Student: How can a small protein grip a surface where oily side chains lie among positively charged arginines and lysines? That is the problem posed by this site on a JAB domain-containing protein from Adhaeribacter.

The target sequence: MNKKINTVREIRLQYRSRITREAPVITTSEEAYQVLKNYYDPDYLGIREEIIILYLNNANKVLGVYRGFSGGMTATVVDIRLILAVALKGLSTGIIISHNHPSGSLTASEADKKLTHQLKKAGELFGIKVLDHVIVSPQGTFLSFADEGLL

The starting minibinder, 94 residues long: MLTEEERERIRRAFRRLDEAMREHEAKGSTKRGTWEVFFEDDGGDEFYRFVFTLIDLDEDEVKSEIIWFLDVDDGINPIEVAEAFAEAIIEVLQ

Co-folded model of the target and the binder:
């Protein structure tokens, strides 16, 4: 198959035009949620769990995004080594973890809390802060671990 | 509507990406996934977007994506960055 890589907007822009890097400095959970919303497919929020991780610099500007399509917030499903290796390679100093609950529940599970704690501990060793974990519902609501004192 | 200056900036960015693609493979494939580099212009905000798609070989489905944004004016070759990311990802997954 001959495929010339051509990033001309017209062929890929319809799908890619929903992806923007311009975001306000993220200082509140609402601001984080508004950015995270752009990376979830609204048609699937009620269907499957997805994981979104925002990689931030010291100015809280988004440098990159990890999207995980295998459901669940366990160390078996989420590879902490990969997440942190990407942060190190990209010179990220902070991350925001997010996942959706297709059911619409905003209750943090024990698995959610455990993974958040593990990533926070591992990140601290490398100077990478876990700034928040945001649970997203299909109804446009969210829960912030930081707001609830769960970090 | 783009101005002529904006159109010329876009053309220049594509030429730089095209030159980088000729020197380094702008798209790669490994047993664990593929990666691509795109040029974007979002209302005058010009950047390269690197995308690495990790594939679950046992289930032949996409496992994850890693997306990175690079400023056009960084003096950084986006293909070299993409290759370095791909190497780091593959090394972790061994």
């Amino acid at each position: 198959m001959n495929k010339k890589i051509n990033t001309v907007r017209e062929i890929r822009l319809q799908y890619r035009s929903r992806i923007t890097r311009e975001a306000p400095v993220i200082t509140t959970s609402e601001e984080a949620y508004q950015v995270l919303k752009n990376y979830y497919d609204p048609d699937y929020l009620g269907i499957r769990e997805e994981i979104i991780i925002l990689y931030l610099n010291n100015a809280n500007k988004v440098l990159g995004v990890y999207r995980g399509f295998s459901g669940g917030m366990t160390a078996t499903v989420v590879d902490i080594r990969l997440i942190l290796a990407v942060a190190l390679k990209g010179l990220s100093t902070g991350i925001i973890i997010s996942h959706n609950h297709p059911s619409g529940s905003l209750t943090a599970s024990e698995a959610d809390k455990k993974l958040t704690h593990q990533l926070k501990k591992a990140g601290e060793l490398f100077g990478i802060k876990v700034l928040d974990h945001v649970i997203v519902s299909p109804q446009g609501t969210f829960l912030s671990f930081a707001d609830e004192g769960l970090l | 509507m783009l101005t002529e200056e904006e159109r010329e900036r876009i053309r220049r960015a594509f030429r730089r990406l095209d030159e980088a693609m000729r020197e380094h493979e702008a798209k790669g494939s490994t047993k664990r996934g593929t990666w691509e580099v795109f040029f974007e212009d979002d209302g005058g905000d010009e950047f390269y977007r690197f995308v690495f798609t990790l594939i679950d070989l046992d289930e032949d489905e996409v496992k994850s994506e890693i997306i990175w944004f690079l400023d056009v004016d960084d003096g950084i070759n986006p293909i070299e960055v993409a290759e370095a990311f791909a190497e780091a990802i593959i090394e972790v997954l061994q």

Tutor: It has to cover the oily parts while leaving charged groups with water or a partner. Every structure and outcome we discuss is a computed prediction, plausible but untested by experiment. Each trial mutates the baseline, meaning the best binder so far, and is compared with it.

Student: The first trial changes aspartate 18 to glutamate, isoleucine 89 to lysine and valine 92 to glutamine. Asp18 has no steady contact, while Ile89 and Val92, in the binder's second helix, rest against target Leu82. Val92 also packs and hydrogen-bonds with target Arg81. Do these mutations make a better binder?

Tutor: No, a far worse one is predicted. Glu18 reaches target Arg9, but the binder shifts, Lys89 has no partner and Gln92 only grazes target Leu82. Putting polar groups over a leucine probably hurts, though no single mutation can be blamed.

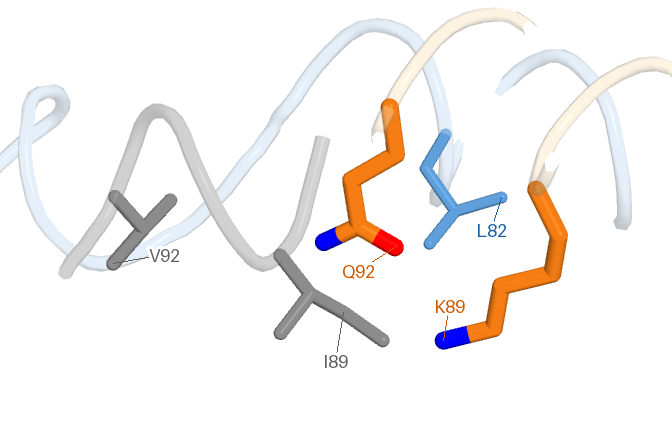
Valine 92 to glutamine and isoleucine 89 to lysine near target Leu82, with the old binder laid onto the new pose, old side chains gray, new ones orange and target residues blue. Dashes in these pictures mark polar contacts in a single prediction; the text follows the consensus of the predictions, so the two can differ.

Student: Should I expect isoleucine 89 to leucine alone, at that same contact with target Leu82, to leave binding intact or change it?

Tutor: Expect a change for the worse. Leu89 only brushes target Leu82, and the binder moves. The two side chains are equally large and oily, so branching probably matters.

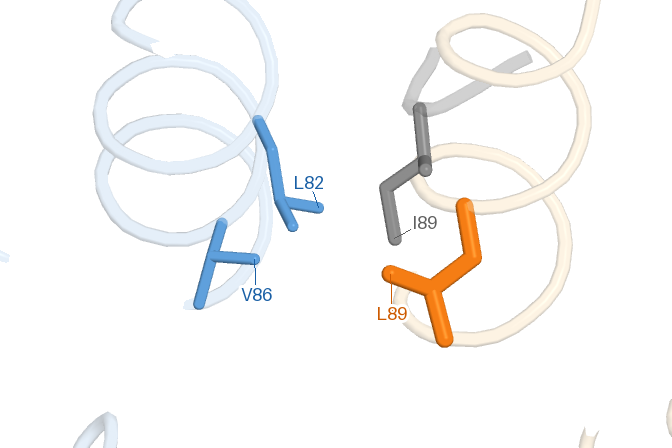
Isoleucine 89 to leucine, with target Leu82 and Val86.

Student: Phe69, in the binder's third strand, lies against target Arg21, Leu63 and Gly64, and shares a backbone hydrogen bond with that leucine. Which way does phenylalanine 69 to isoleucine shift affinity?

Tutor: Downward, by prediction. The backbone bond survives, but the packing goes, as do nearby polar links to target Thr20 and Arg21. Isoleucine probably cannot cover the surface that the flat ring does.

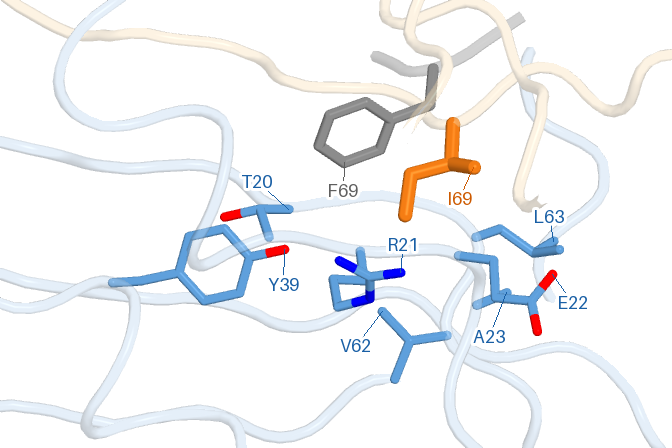
Phenylalanine 69 to isoleucine, with target residues including Arg21, Tyr39 and Leu63.

Student: The binder's loop residue Asp41 has no lasting target contact. What would aspartate 41 to glutamate do to binding strength, if anything?

Tutor: It is predicted to weaken it. Glu41 finds no partner either, but the pose shifts and binder Asp45 loses its salt bridge to target Arg21. Any cause seems indirect.

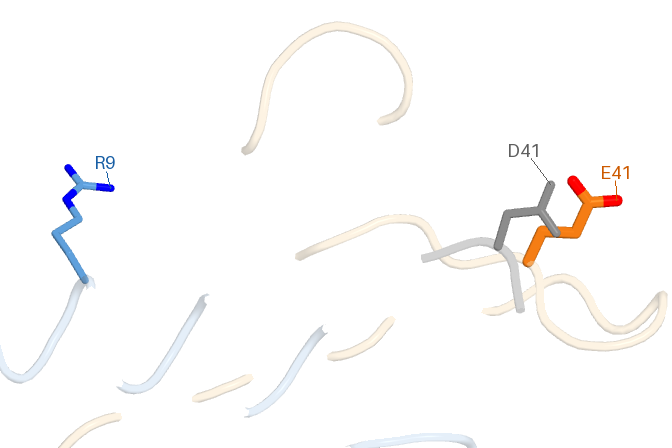
Aspartate 41 to glutamate, with target Arg9.

Student: Take aspartate 41 to tryptophan, aspartate 45 to tyrosine and glutamate 65 to tyrosine. Asp41 is free and Asp45 pairs with target Arg21. Third-strand Glu65 meets target Phe69 and holds target Arg67 by a salt bridge and a backbone bond. Could these weaken the interaction?

Tutor: Yes, the prediction is far weaker binding, with no reliable placement of the binder at all. Trading three acids for bulky rings may suit this positive surface poorly, but there are no contacts to inspect.

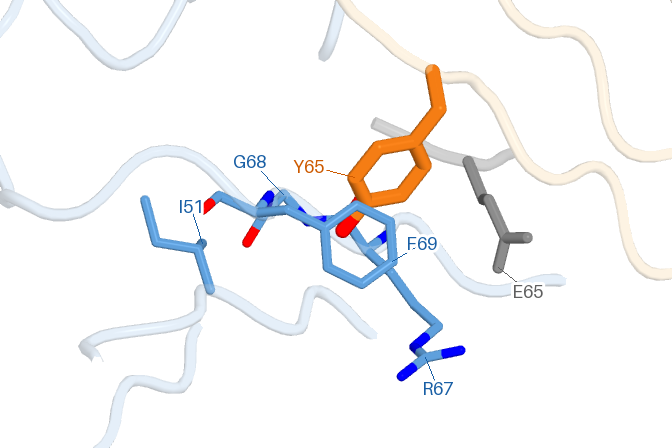
Glutamate 65 to tyrosine, laid onto the earlier design's pose, with target Ile51, Arg67, Gly68 and Phe69.

Student: In the binder's first helix, Phe14 has no steady contact and Lys27 skims target Ile5. In a loop, Asp71 pairs with target Arg21. Do phenylalanine 14 to glutamate, lysine 27 to histidine and aspartate 71 to glutamate give the target a stronger partner?

Tutor: No, an equivalent one is predicted, so the starting design remains the baseline. None of the new residues holds the target. Binder Asp45 also loses its salt bridge and binder Ile89 its packing, so those losses alone may not explain the earlier setbacks.

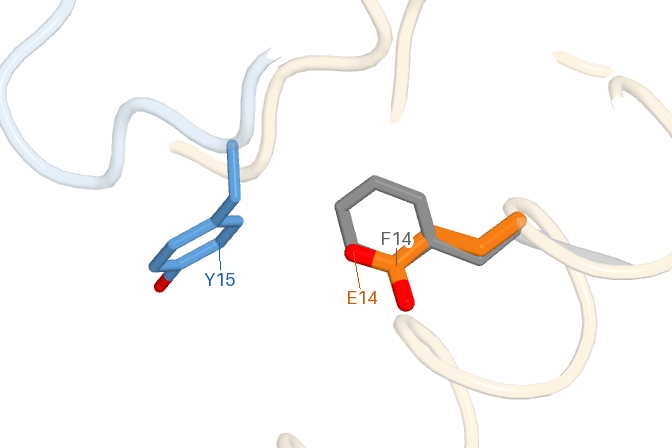
Phenylalanine 14 to glutamate near target Tyr15, with the old binder laid onto the new pose.

Student: Arg49, in the binder's second strand, sits close to target Arg16. Does arginine 49 to valine make a better binder?

Tutor: Yes, it is predicted to, and this becomes the baseline. Val49 makes no steady contact here, so the likely gain is relief from repulsion between positive charges. The binder resettles, adding packing against target Tyr39, Leu82 and Lys89 while giving up some contacts with target Thr20 and Arg21.

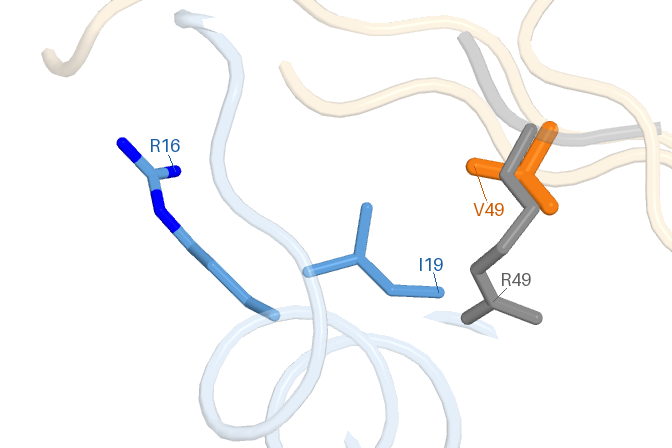
Arginine 49 to valine, with target Arg16 and Ile19.

Student: Consider glutamate 40 to aspartate, phenylalanine 47 to tryptophan and phenylalanine 85 to leucine. In the binder's strands, Glu40 has no partner and Phe47 leans on target Arg21. Its helical Phe85 covers target Val86 and Gly90. Should binding stay intact or change?

Tutor: Expect a change for the better, and all three carry into the baseline. Asp40 grazes target Arg21, Trp47 and Leu85 keep their predecessors' partners, and binder Ala88 gains target Ala85. A broader ring may suit the arginine, or leucine may let the helix settle closer, but the credit cannot be divided.

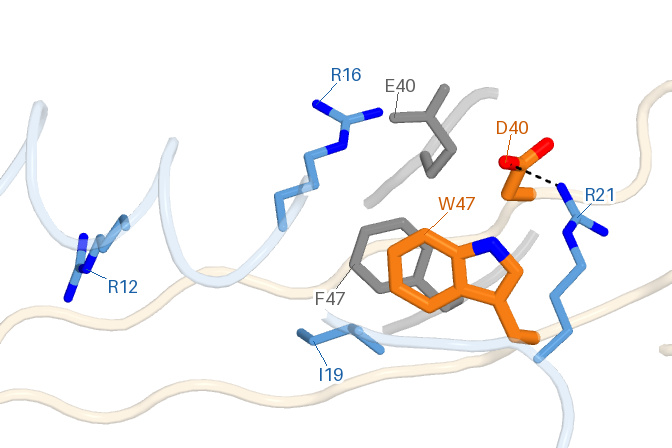
Phenylalanine 47 to tryptophan and glutamate 40 to aspartate, with target Arg12, Arg16, Ile19 and Arg21.

Student: Val51, in the binder's second strand, makes no steady contact. Predict the direction in which valine 51 to phenylalanine shifts affinity.

Tutor: Neither direction; predicted affinity is about the same, and the baseline stays. The ring skims target Arg12, Tyr15, Arg16 and Ile19, probably burying too little to matter.

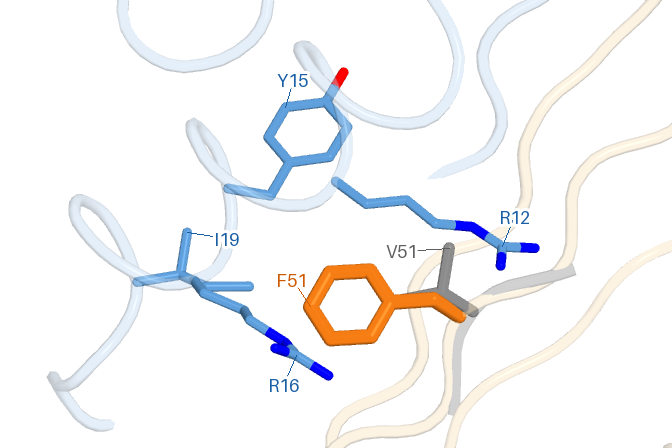
Valine 51 to phenylalanine, with target Arg12, Tyr15, Arg16 and Ile19.

Student: The binder's loop residue Asp73 hydrogen-bonds to target Asn57. What would you expect aspartate 73 to histidine to do to binding?

Tutor: I would expect it to weaken binding greatly. The hydrogen bond disappears and neighbouring binder Val72 leaves target Lys61 and Leu63. New salt bridges to that lysine apparently do not compensate, suggesting that the aspartate positions the loop.

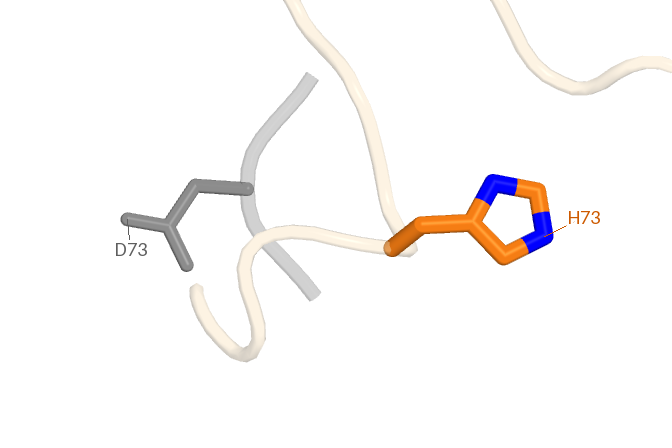
Aspartate 73 to histidine, with the old binder laid onto the new pose and no target residue close enough to draw.

Student: In the binder's first strand, Thr34 is free and Glu36 pairs with target Arg12. Its Val92 rests on target Arg81 and Leu82. Could threonine 34 to isoleucine, glutamate 36 to aspartate and valine 92 to alanine weaken the interaction?

Tutor: Unlikely; it is predicted to stay similar, and the mutations are not kept. Ile34 meets target Val8, Asp36 preserves the salt bridge and Ala92 still reaches target Leu82. Small gains and losses may cancel.

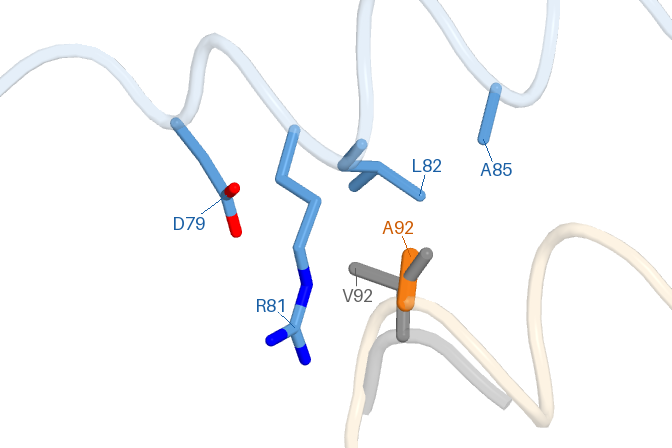
Valine 92 to alanine, with target Asp79, Arg81, Leu82 and Ala85.

Student: Ala88, in the binder's second helix, nestles against target Ala85 and Lys89. Does alanine 88 to aspartate give the target a stronger partner?

Tutor: No, a far weaker one is predicted. Asp88 keeps both neighbours but forms no salt bridge with the lysine. Binder Ile66 and Leu85 lose target Val86, and Ile66 also loses target Leu82. A larger, charged group probably disrupts this tight, oily junction.

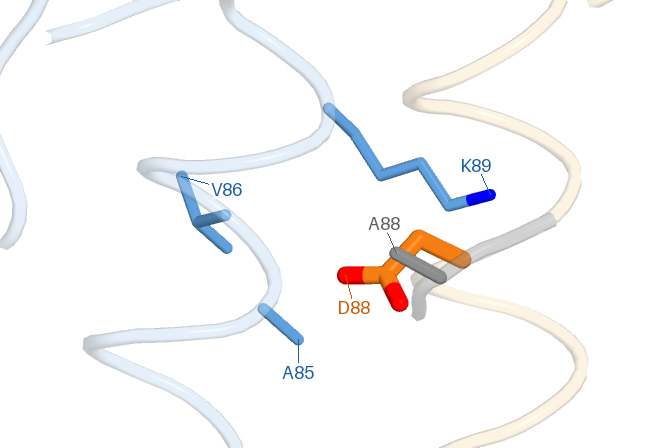
Alanine 88 to aspartate, with target Ala85, Val86 and Lys89.

Student: That Ile66 reaches target Leu82 and Val86 from the binder's third strand. Does isoleucine 66 to asparagine make a better binder?

Tutor: No, a much worse one, by prediction. Asn66 only brushes those residues and the target's strands, and the binder's loop loses contacts with target Asn57, Lys61 and Leu91. An amide here probably sheds water without gaining hydrogen bonds in return.

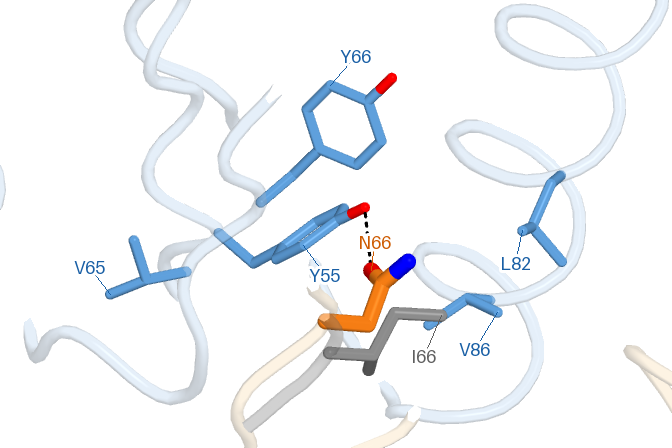
Isoleucine 66 to asparagine, with target Tyr55, Val65, Tyr66, Leu82 and Val86.

Student: On the same binder strand, Trp68 contacts target Tyr55, Leu63, Gly64, Val86 and Gly90. Should tryptophan 68 to phenylalanine leave binding intact or change it?

Tutor: The predicted change is for the worse. Phe68 has the same partners, so the contacts alone do not explain it. The smaller ring may fill the space less completely.

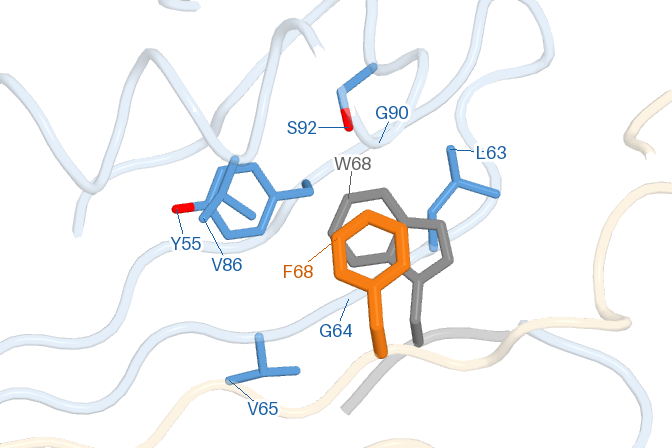
Tryptophan 68 to phenylalanine, with target residues including Tyr55, Leu63, Val86 and Gly90.

Student: In a binder loop, Asp45 now has a backbone hydrogen bond with target Arg21, and Glu46 is free. Helical Ala84 touches target Lys89. Which way do aspartate 45 to glutamate, glutamate 46 to glutamine and alanine 84 to glycine shift affinity?

Tutor: Downward; predicted affinity drops sharply. Neither loop residue holds the target, Gly84 scarcely reaches the lysine, and binder Phe69 and Val72 slip off target Leu63. Lost charge or a floppier helix could each contribute.

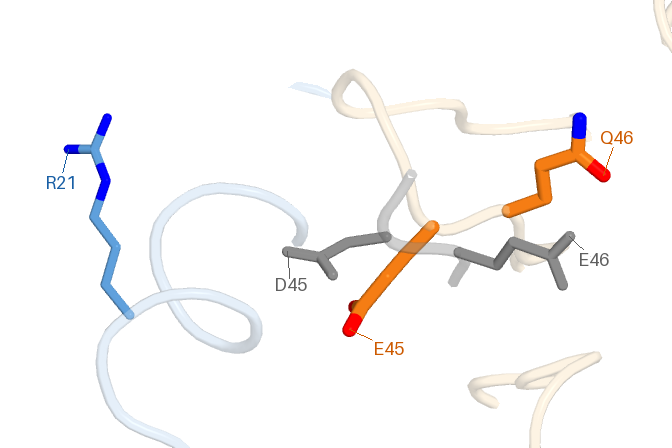
Aspartate 45 to glutamate and glutamate 46 to glutamine, with target Arg21.

Student: Binder Glu65 bonds with target Arg67 and lies against target Tyr15. Val72 touches target Ala23, Lys61 and Leu63, while binder Leu85 covers target Val86 and Gly90. What would glutamate 65 to aspartate, valine 72 to isoleucine and leucine 85 to isoleucine do to binding?

Tutor: They are expected to weaken it. Asp65 keeps the backbone bond and adds a hydrogen bond to target Tyr15, but loses the salt bridge. Ile72 loses its hold, and Ile85 trades target Val86 for target Lys89. Reach and shape probably matter, though the effects cannot be separated.

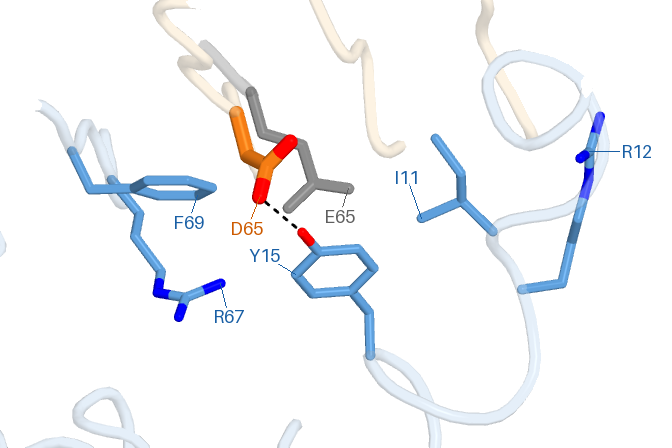
Glutamate 65 to aspartate, with target Ile11, Arg12, Tyr15, Arg67 and Phe69.

Student: Which design is best overall?

Tutor: The one carrying arginine 49 to valine, glutamate 40 to aspartate, phenylalanine 47 to tryptophan and phenylalanine 85 to leucine. It is predicted to be far better than the start, with a confidently modelled interface.

Its sequence: MLTEEERERIRRAFRRLDEAMREHEAKGSTKRGTWEVFFDDDGGDEWYVFVFTLIDLDEDEVKSEIIWFLDVDDGINPIEVAEALAEAIIEVLQ

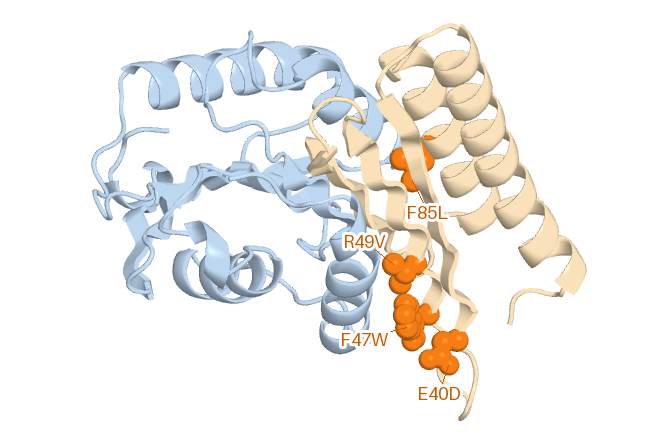
The whole final complex, with the target pale blue, the binder pale orange and side chains that differ from the start as orange spheres.

Student: What does this target want from a binder?

Tutor: The predictions favor a strand whose residues 63, 65, 67 and 69 pair backbone to backbone with the target. That strand carries oily Ile66, large rings at 68 and 69, and a glutamate at 65 long enough to reach target Arg67.

Beside it, they favor a snug nonpolar helix face, with binder Ala84, Leu85 and Ala88, over the target's helix from Arg81 to Gly90. Isoleucine is preferred to leucine at binder position 89, while 92 seems to accept valine or alanine. Around the edge, they favor binder Val72 and Asp73 to seat their loop, an aromatic ring at 47 against target Arg21, and an uncharged residue at 49.

They argue against positive charge near target Arg16, polar groups in the oily centre, and smaller side chains in place of the central rings. Even conservative swaps can lower predicted affinity, including at loop positions with no steady target contact.